# Designing a nanobody against an aromatic ring hydroxylase

A tryptophan ends this target's chain, placing the largest of the natural side chains right at the C-terminus. The protein is an aromatic ring hydroxylase from Pseudomonadota, or possibly one domain of it, and the binder is a 121-residue nanobody.

Target sequence: MMTDLADLAREALKQVYDPEAGVNIVDMGLIYDIAEENGGVRVVMTLTSEGCPAASQILVAVEEAIANLPGSPTPDVRITFDPPWTPEMITADGRALLRW

Starting nanobody: QVQLQESGGGLVQAGGSLRLSCAASGRTFSIKRMGWFRQAPGKEREFVAAIYLSIGFLNYADSVKGRFTISRDNAKNTVYLQMNSLKPEDTAVYYCAAKVRIREDYDEDYWGQGTQVTVSS

In silico complex, binder last:
Amino acid sequence: MMTDLADLAREALKQVYDPEAGVNIVDMGLIYDIAEENGGVRVVMTLTSEGCPAASQILVAVEEAIANLPGSPTPDVRITFDPPWTPEMITADGRALLRW
Amino acid sequence: QVQLQESGGGLVQAGGSLRLSCAASGRTFSIKRMGWFRQAPGKEREFVAAIYLSIGFLNYADSVKGRFTISRDNAKNTVYLQMNSLKPEDTAVYYCAAKVRIREDYDEDYWGQGTQVTVSS
């Protein structure tokens, strides 16, 4: 079928912020993949560093954003550092939001 | 408190290069980003470049992209501004700035005293 649920998930994840940067996690380039699986949504994502103190906060917010989508899909959120995040992954919109 | 000290300013011919340094001291663990602004006589202070310390993101004003490079010393609270291909319009007092987290959800800007850069034709 279509990627409609994955597209909705990506849009919803723009409401989840990296508290250190003050920019949403999609525009920070933290989302590596979103896929509909087994009646749920799998999100493969990263953090700006392995020791990110906001990791638990971000993970909970991502799970809540997915669970609030139509059909209340089961979230499956996986954190990876392969590849590690780099600032080049920030989107053009994210770069515009990162001002002084 | 955070204190910022600039150095490296001076007089240089157009086309030349200068490297500015800014050393931060005090409560440096609270610094989120550091950067450079400049102010020419009769003009408002304008943004030049910044580095976001936790994520390593670098931002530049359009007028200096490709000519200026901001960097930091990995072991120190010191940032640098390498200024290449200098033009007379780059003449200004250059200020180091730091955005410092004072408390949750509240940041303040701290400023150095400035260093003069003069580019002669």
């Amino acid at each position: 079928m279509m990627t409609d649920l994955a597209d909705l998930a990506r849009e919803a994840l723009k409401q989840v912020y990296d508290p250190e940067a003050g920019v949403n996690i999609v525009d920070m380039g933290l989302i590596y993949d979103i896929a509909e699986e087994n009646g749920g949504v799998r999100v493969v994502m990263t953090l700006t560093s392995e020791g990110c103190p906001a990791a638990s906060q971000i993970l909970v917010a991502v799970e809540e954003a997915i669970a609030n989508l139509p059909g209340s899909p089961t979230p499956d959120v996986r954190i990876t550092f392969d590849p590690p995040w780099t600032p080049e992954m920030i989107t053009a919109d994210g770069r515009a939001l990162l001002r002084w | 408190q955070v204190q910022l000290q600039e150095s490296g300013g001076g007089l240089v011919q157009a086309g030349g290069s200068l490297r500015l340094s800014c050393a931060a001291s005090g409560r440096t663990f609270s610094i989120k980003r550091m950067g450079w602004f400049r102010q020419a006589p009769g003009k408002e202070r304008e943004f030049v470049a910044a580095i976001y310390l936790s994520i390593g993101f670098l931002n530049y004003a359009d007028s200096v992209k490709g000519r200026f490079t901001i960097s930091r010393d990995n072991a120190k609270n010191t940032v640098y501004l390498q200024m290449n291909s200098l033009k007379p319009e780059d003449t200004a007092v250059y200020y180091c700035a730091a955005k410092v987290r004072i408390r949750e959800d509240y940041d303040e800007d701290y400023w150095g005293q400035g260093t003069q850069v003069t580019v002669s034709s």

Every structure and outcome here is computed, and no binding has been measured.

Each candidate makes one or more substitutions in the reference, the best design up to that point. The first reference is the starting nanobody, which has no reliable predicted pose. Residues are numbered sequentially along each chain, without an antibody numbering scheme.

## 1. What does R to M at position 33 do?

Result: This CDR1 substitution is predicted to stabilize the complex greatly. A defined pose appears, with the binder's M33 resting against target R99 and W100. A flexible, uncharged side chain plausibly suits the tryptophan ring while avoiding repulsion from the target's arginine. The candidate becomes the reference.

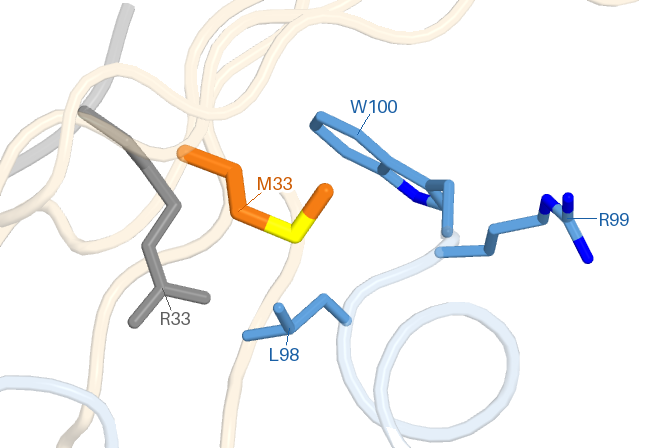
R to M at position 33 beside target L98, R99 and W100, with the old side chain gray, the new one orange and target residues blue. These views use one predicted model apiece and draw its polar contacts as dashes; a bond that most other predictions lack is treated as absent in the text.

## 2. How does Y to S at position 52 fare?

Result: The candidate is a far poorer predicted binder and is dropped. In the reference, Y52 of CDR2 hydrogen-bonds to the backbone of target A21 and packs against target A21 and L98. With serine, no reliable pose remains. It keeps a hydroxyl, but probably lacks the reach and surface that the ring provides.

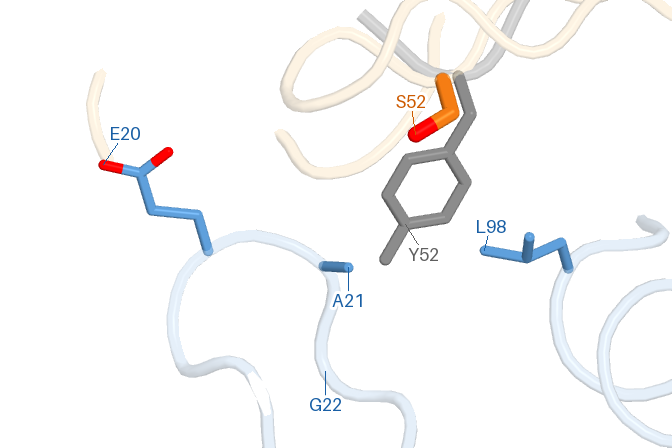
Y to S at position 52, with target E20, A21, G22 and L98.

## 3. What about I to F at position 55, F to Y at 57 and D to E at 109?

Result: Together they make a better predicted binder, and all three carry forward. In CDR2, F55 keeps isoleucine's contacts with target A21, M28 and L98 and adds T48 and W85, as though the larger ring fills this mostly hydrophobic patch more fully. Y57 meets target I90, R95 and L98, just as phenylalanine does. In CDR3, E109 keeps aspartate's hydrogen bond to target W100 but loses the packing.

Nearby, the binder's Y52 moves its backbone hydrogen bond from target A21 to L98, and its S54 loses one to target E20. No single substitution can take the credit.

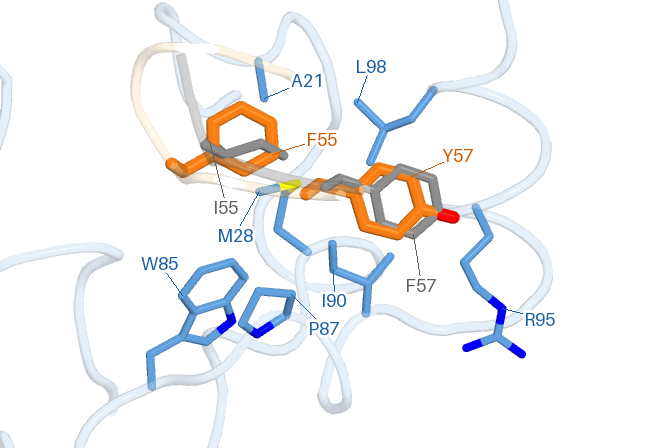
I to F at position 55 and F to Y at 57, among target A21, M28, W85, I90, R95 and L98.

## 4. What follows from A to Y at position 98?

Result: A large destabilization is predicted, so alanine stays. Either residue at this CDR3 position only grazes target W100. Elsewhere, the binder's I31 gains packing on target P19 and E20, and its R101 bonds to the backbone of target L97, while its F55 leaves target T48. These contacts do not readily explain so large a drop.

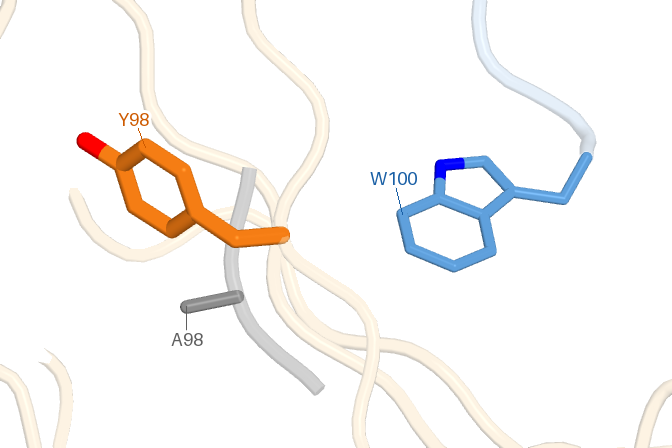
A to Y at position 98, near target W100.

## 5. What happens with K to E at position 99?

Result: This is predicted to destabilize the complex severely and is set aside. The binder's K99, in CDR3, lies against target W100, whereas glutamate packs and forms a salt bridge with target R99. The binder's Y52 and N59 find new backbone hydrogen bonds at the target's last two residues, but Y52 and F55 lose their hold on target L98, and E109 its bond to target W100. The new charge pair seems to cost a better arrangement around the tryptophan.

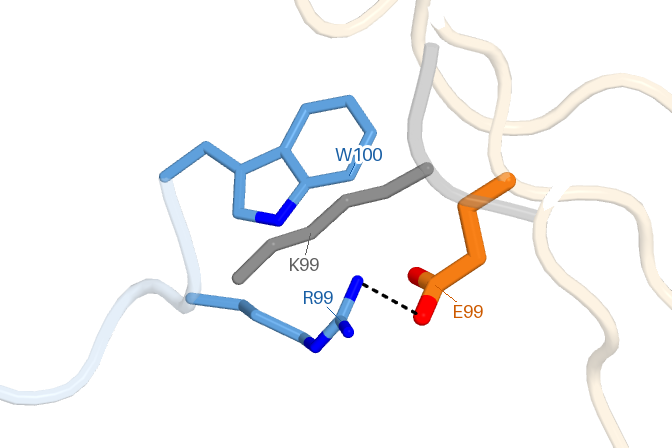
K to E at position 99, with target R99 and W100.

## 6. How does N to D at position 59 compare?

Result: The candidate is a better predicted binder and takes over as the reference. Asparagine at this CDR2 position only brushes target R99, while aspartate forms a salt bridge with it. The two side chains are nearly the same shape, so the charge probably arrives with little disturbance.

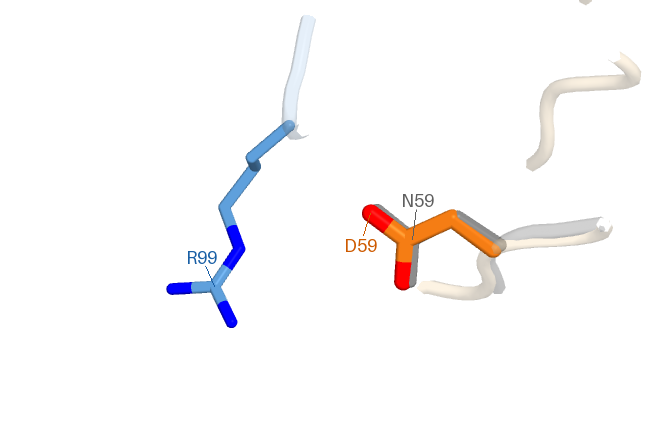
N to D at position 59, beside target R99.

## 7. What comes of F to I at position 55, Y to L at 57, L to M at 58 and D to N at 59?

Result: These four CDR2 substitutions give a much poorer predicted binder, and none is kept. I55 loses target A21 and T48, L57 loses target P87 and R95, and N59 gives up the salt bridge to target R99. M58 adds just a faint touch on target R95. The binder's Y52 gains a backbone bond to target A21, while its A50 leaves target W100. Lost rings and lost charge may both contribute.

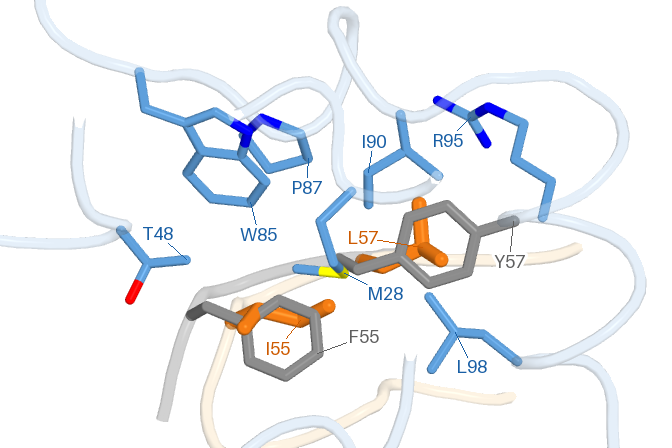
F to I at position 55 and Y to L at 57, with target M28, T48, W85, P87, I90, R95 and L98.

## 8. What does Y to E at position 52 do?

Result: Predicted binding is far weaker, so tyrosine remains. Y52 both packs on target L98 and hydrogen-bonds to its backbone, and with glutamate the complex has no dependable pose. A carboxylate is a poor partner for leucine and, like serine, offers no ring.

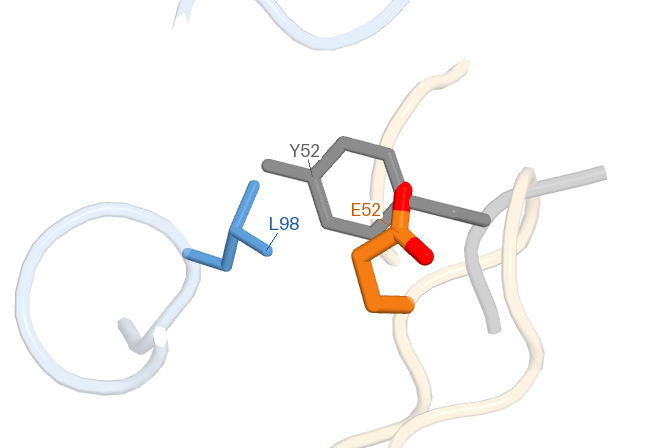
Y to E at position 52, next to target L98.

## 9. How does A to T at position 97 fare?

Result: It is predicted to destabilize the complex and is not kept. Both alanine and threonine at this CDR3 position pack against target W100, so the contacts alone give no explanation. A branched, polar side chain may simply fit less comfortably against the ring.

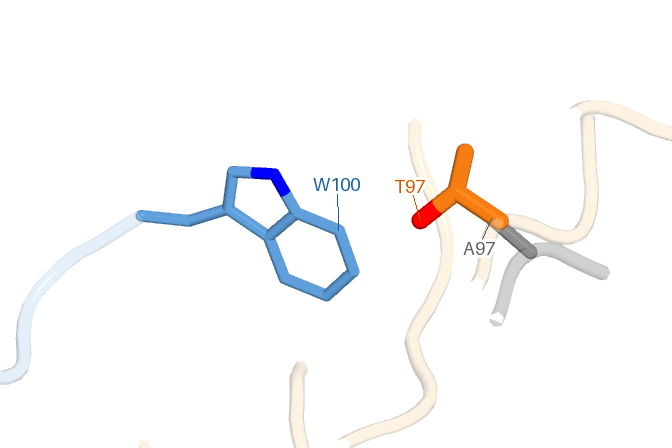
A to T at position 97, beside target W100.

## 10. What about Y to F at position 57?

Result: The candidate is a poorer predicted binder, and the reference stands. Phenylalanine retains target I90, R95 and L98 but loses P87. The binder's F55 also slips off target T48, while its Y52 gains a backbone bond to target A21. Tyrosine's hydroxyl appears to supply useful reach in this setting.

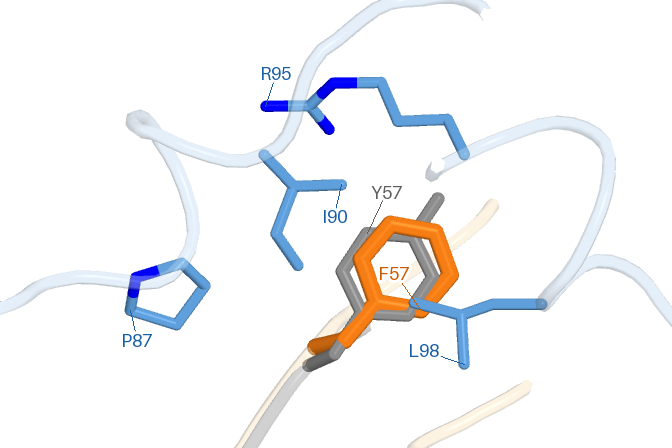
Y to F at position 57, with target P87, I90, R95 and L98.

## 11. What happens with F to P at position 55?

Result: Proline is predicted to destabilize the complex drastically and is discarded. F55 spans target A21, M28, T48, W85 and L98, and without it no reliable pose is found. Proline cannot cover that surface and may also distort the loop.

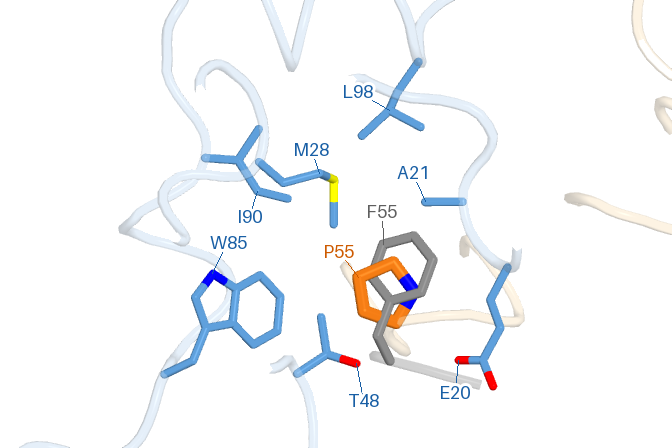
F to P at position 55, among target A21, M28, T48, W85 and L98.

## 12. What follows from L to P at position 53, Y to F at 57, L to T at 58 and E to L at 109?

Result: This set is predicted to stabilize the complex and becomes the reference. Positions 53 and 58, in CDR2, make no lasting target contact before or after. F57 again loses target P87, and L109 trades glutamate's hydrogen bond to target W100 for packing against it.

Since Y to F alone is unfavorable, the other substitutions presumably outweigh or alter its effect. Leucine against the tryptophan is a plausible contributor, as is a change in CDR2 shape, but neither is tested separately.

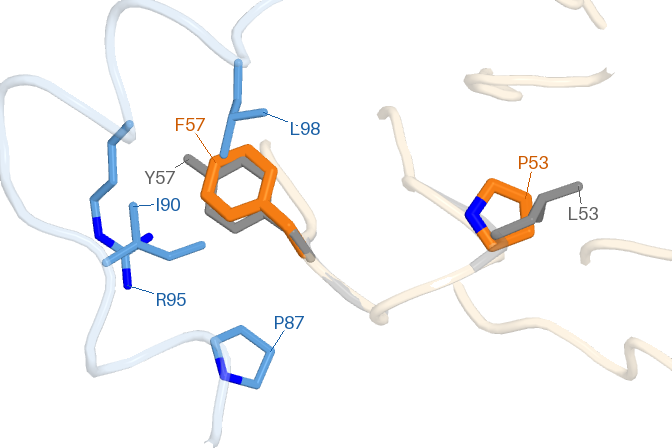
Y to F at position 57 and L to P at 53, with target P87, I90, R95 and L98.

## 13. What comes of F to S at position 55, F to Y at 57, A to E at 97 and R to Q at 101?

Result: The candidate is a far poorer predicted binder and goes no further. It has no trustworthy pose. In the reference, F55 and F57 cover the patch around target L98, A97 lies against target W100, and R101 of CDR3 packs on target E20 and hydrogen-bonds to the backbones of P19 and E20. Several anchors change at once, so the blame cannot be assigned.

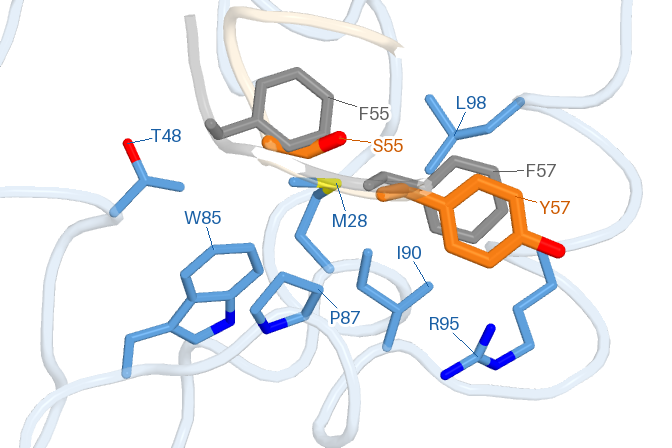
F to S at position 55 and F to Y at 57, laid onto the reference pose near target M28, W85, I90, R95 and L98.

## 14. How do G to Y at position 35, F to W at 55 and R to G at 101 compare?

Result: They are predicted to destabilize the complex greatly, and all are dropped. Where glycine in CDR1 only skims target W100, Y35 packs on target L98, R99 and W100 and bonds to the L98 backbone. W55 keeps phenylalanine's partners, but G101 loses the grip on target P19 and E20.

The pose also shifts. The binder's M33 and F47 move from target W100 to L98 and R99 respectively, its F57 leaves target L98, and its D59 pairs with target R95. The new contacts seem not to repay those displaced.

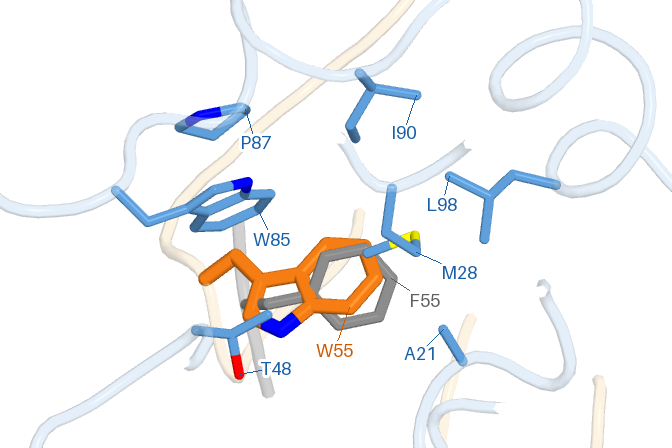
F to W at position 55, among target A21, M28, T48, W85 and L98.

## 15. What does E to P at position 104 do?

Result: Predicted stability is essentially unchanged, and the reference is retained. Neither residue at this CDR3 position makes lasting contact with the target, which fits the neutral outcome.

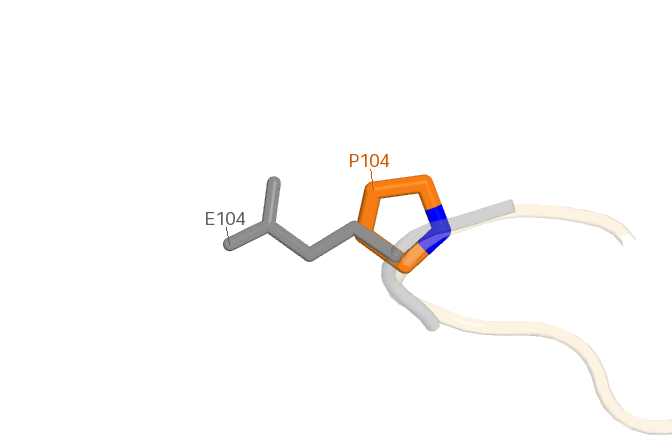
E to P at position 104, with no target residue close enough to draw.

## 16. What about A to Y at position 50, Y to H at 52 and D to G at 59?

Result: This CDR2 trio makes a much poorer predicted binder and is not adopted. No reliable pose survives. In the reference, Y52 holds target L98, while A50 and D59 only lightly touch target W100 and R99 respectively, so the earlier salt bridge is no longer evident. Losing Y52 fits the other results at that position, though crowding from Y50 could also matter.

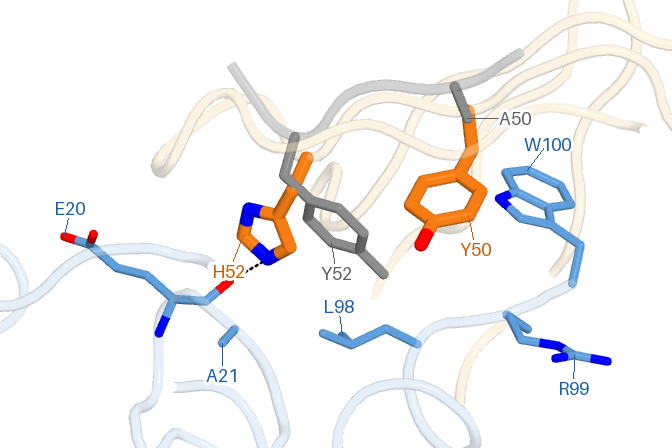
Y to H at position 52 and A to Y at 50, with target A21, L98, R99 and W100.

## 17. What happens with M to H at position 34, G to V at 56 and L to A at 109?

Result: A large destabilization is predicted, so the reference stays. The candidate has no dependable pose. Beforehand, M34 in CDR1 grazes target W100, G56 in CDR2 grazes target P87, and L109 packs on target W100. Alanine offers less surface, and the other two substitutions could disturb the nanobody's own structure, but their effects cannot be separated.

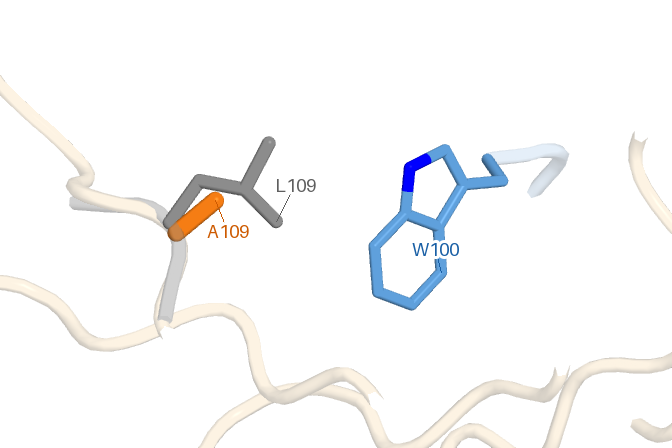
L to A at position 109, laid onto the reference pose beside target W100.

## The final design

Candidate 12 is the best overall, a far better predicted binder than the start, with a confidently modelled interface. It differs from the starting nanobody by M33, P53, F55, T58, D59 and L109.

Final nanobody: QVQLQESGGGLVQAGGSLRLSCAASGRTFSIKMMGWFRQAPGKEREFVAAIYPSFGFTDYADSVKGRFTISRDNAKNTVYLQMNSLKPEDTAVYYCAAKVRIREDYDELYWGQGTQVTVSS

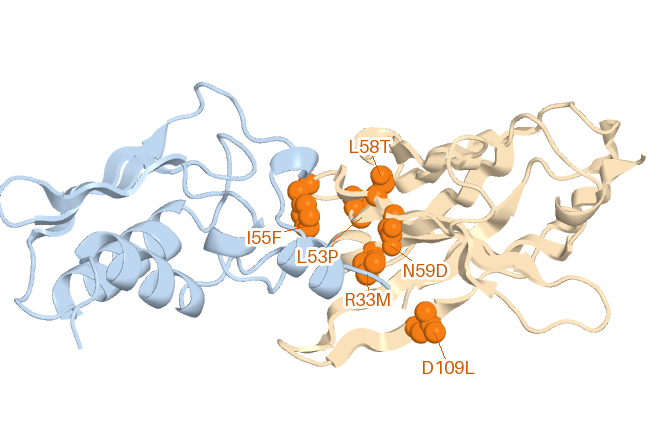
The whole final complex, with the target pale blue, the binder pale orange and side chains that differ from the start as orange spheres.

## What this target wants from a binder

The predictions favor a largely nonpolar cradle for target W100, built from the binder's M33, A97, K99 and L109 together with framework F37 and F47. Methionine is strongly preferred to arginine at 33, alanine to threonine at 97, and lysine strongly to glutamate at 99.

They also favor three CDR2 rings around target L98. Y52 supplies packing and a backbone hydrogen bond, and F55 reaches across target A21, M28, T48 and W85. Position 57 covers target I90 and R95, with tyrosine ahead in the direct comparison even though the final design has phenylalanine.

At the edges, the binder's R101 holds the backbone of target P19 and E20. Aspartate is favored over asparagine at 59, although its salt bridge to target R99 does not persist in the final model.

The changes to avoid, on these predictions, are replacing Y52, stripping the ring from 55, putting tyrosine at 98, and adding contacts that displace those around the target's terminal tryptophan.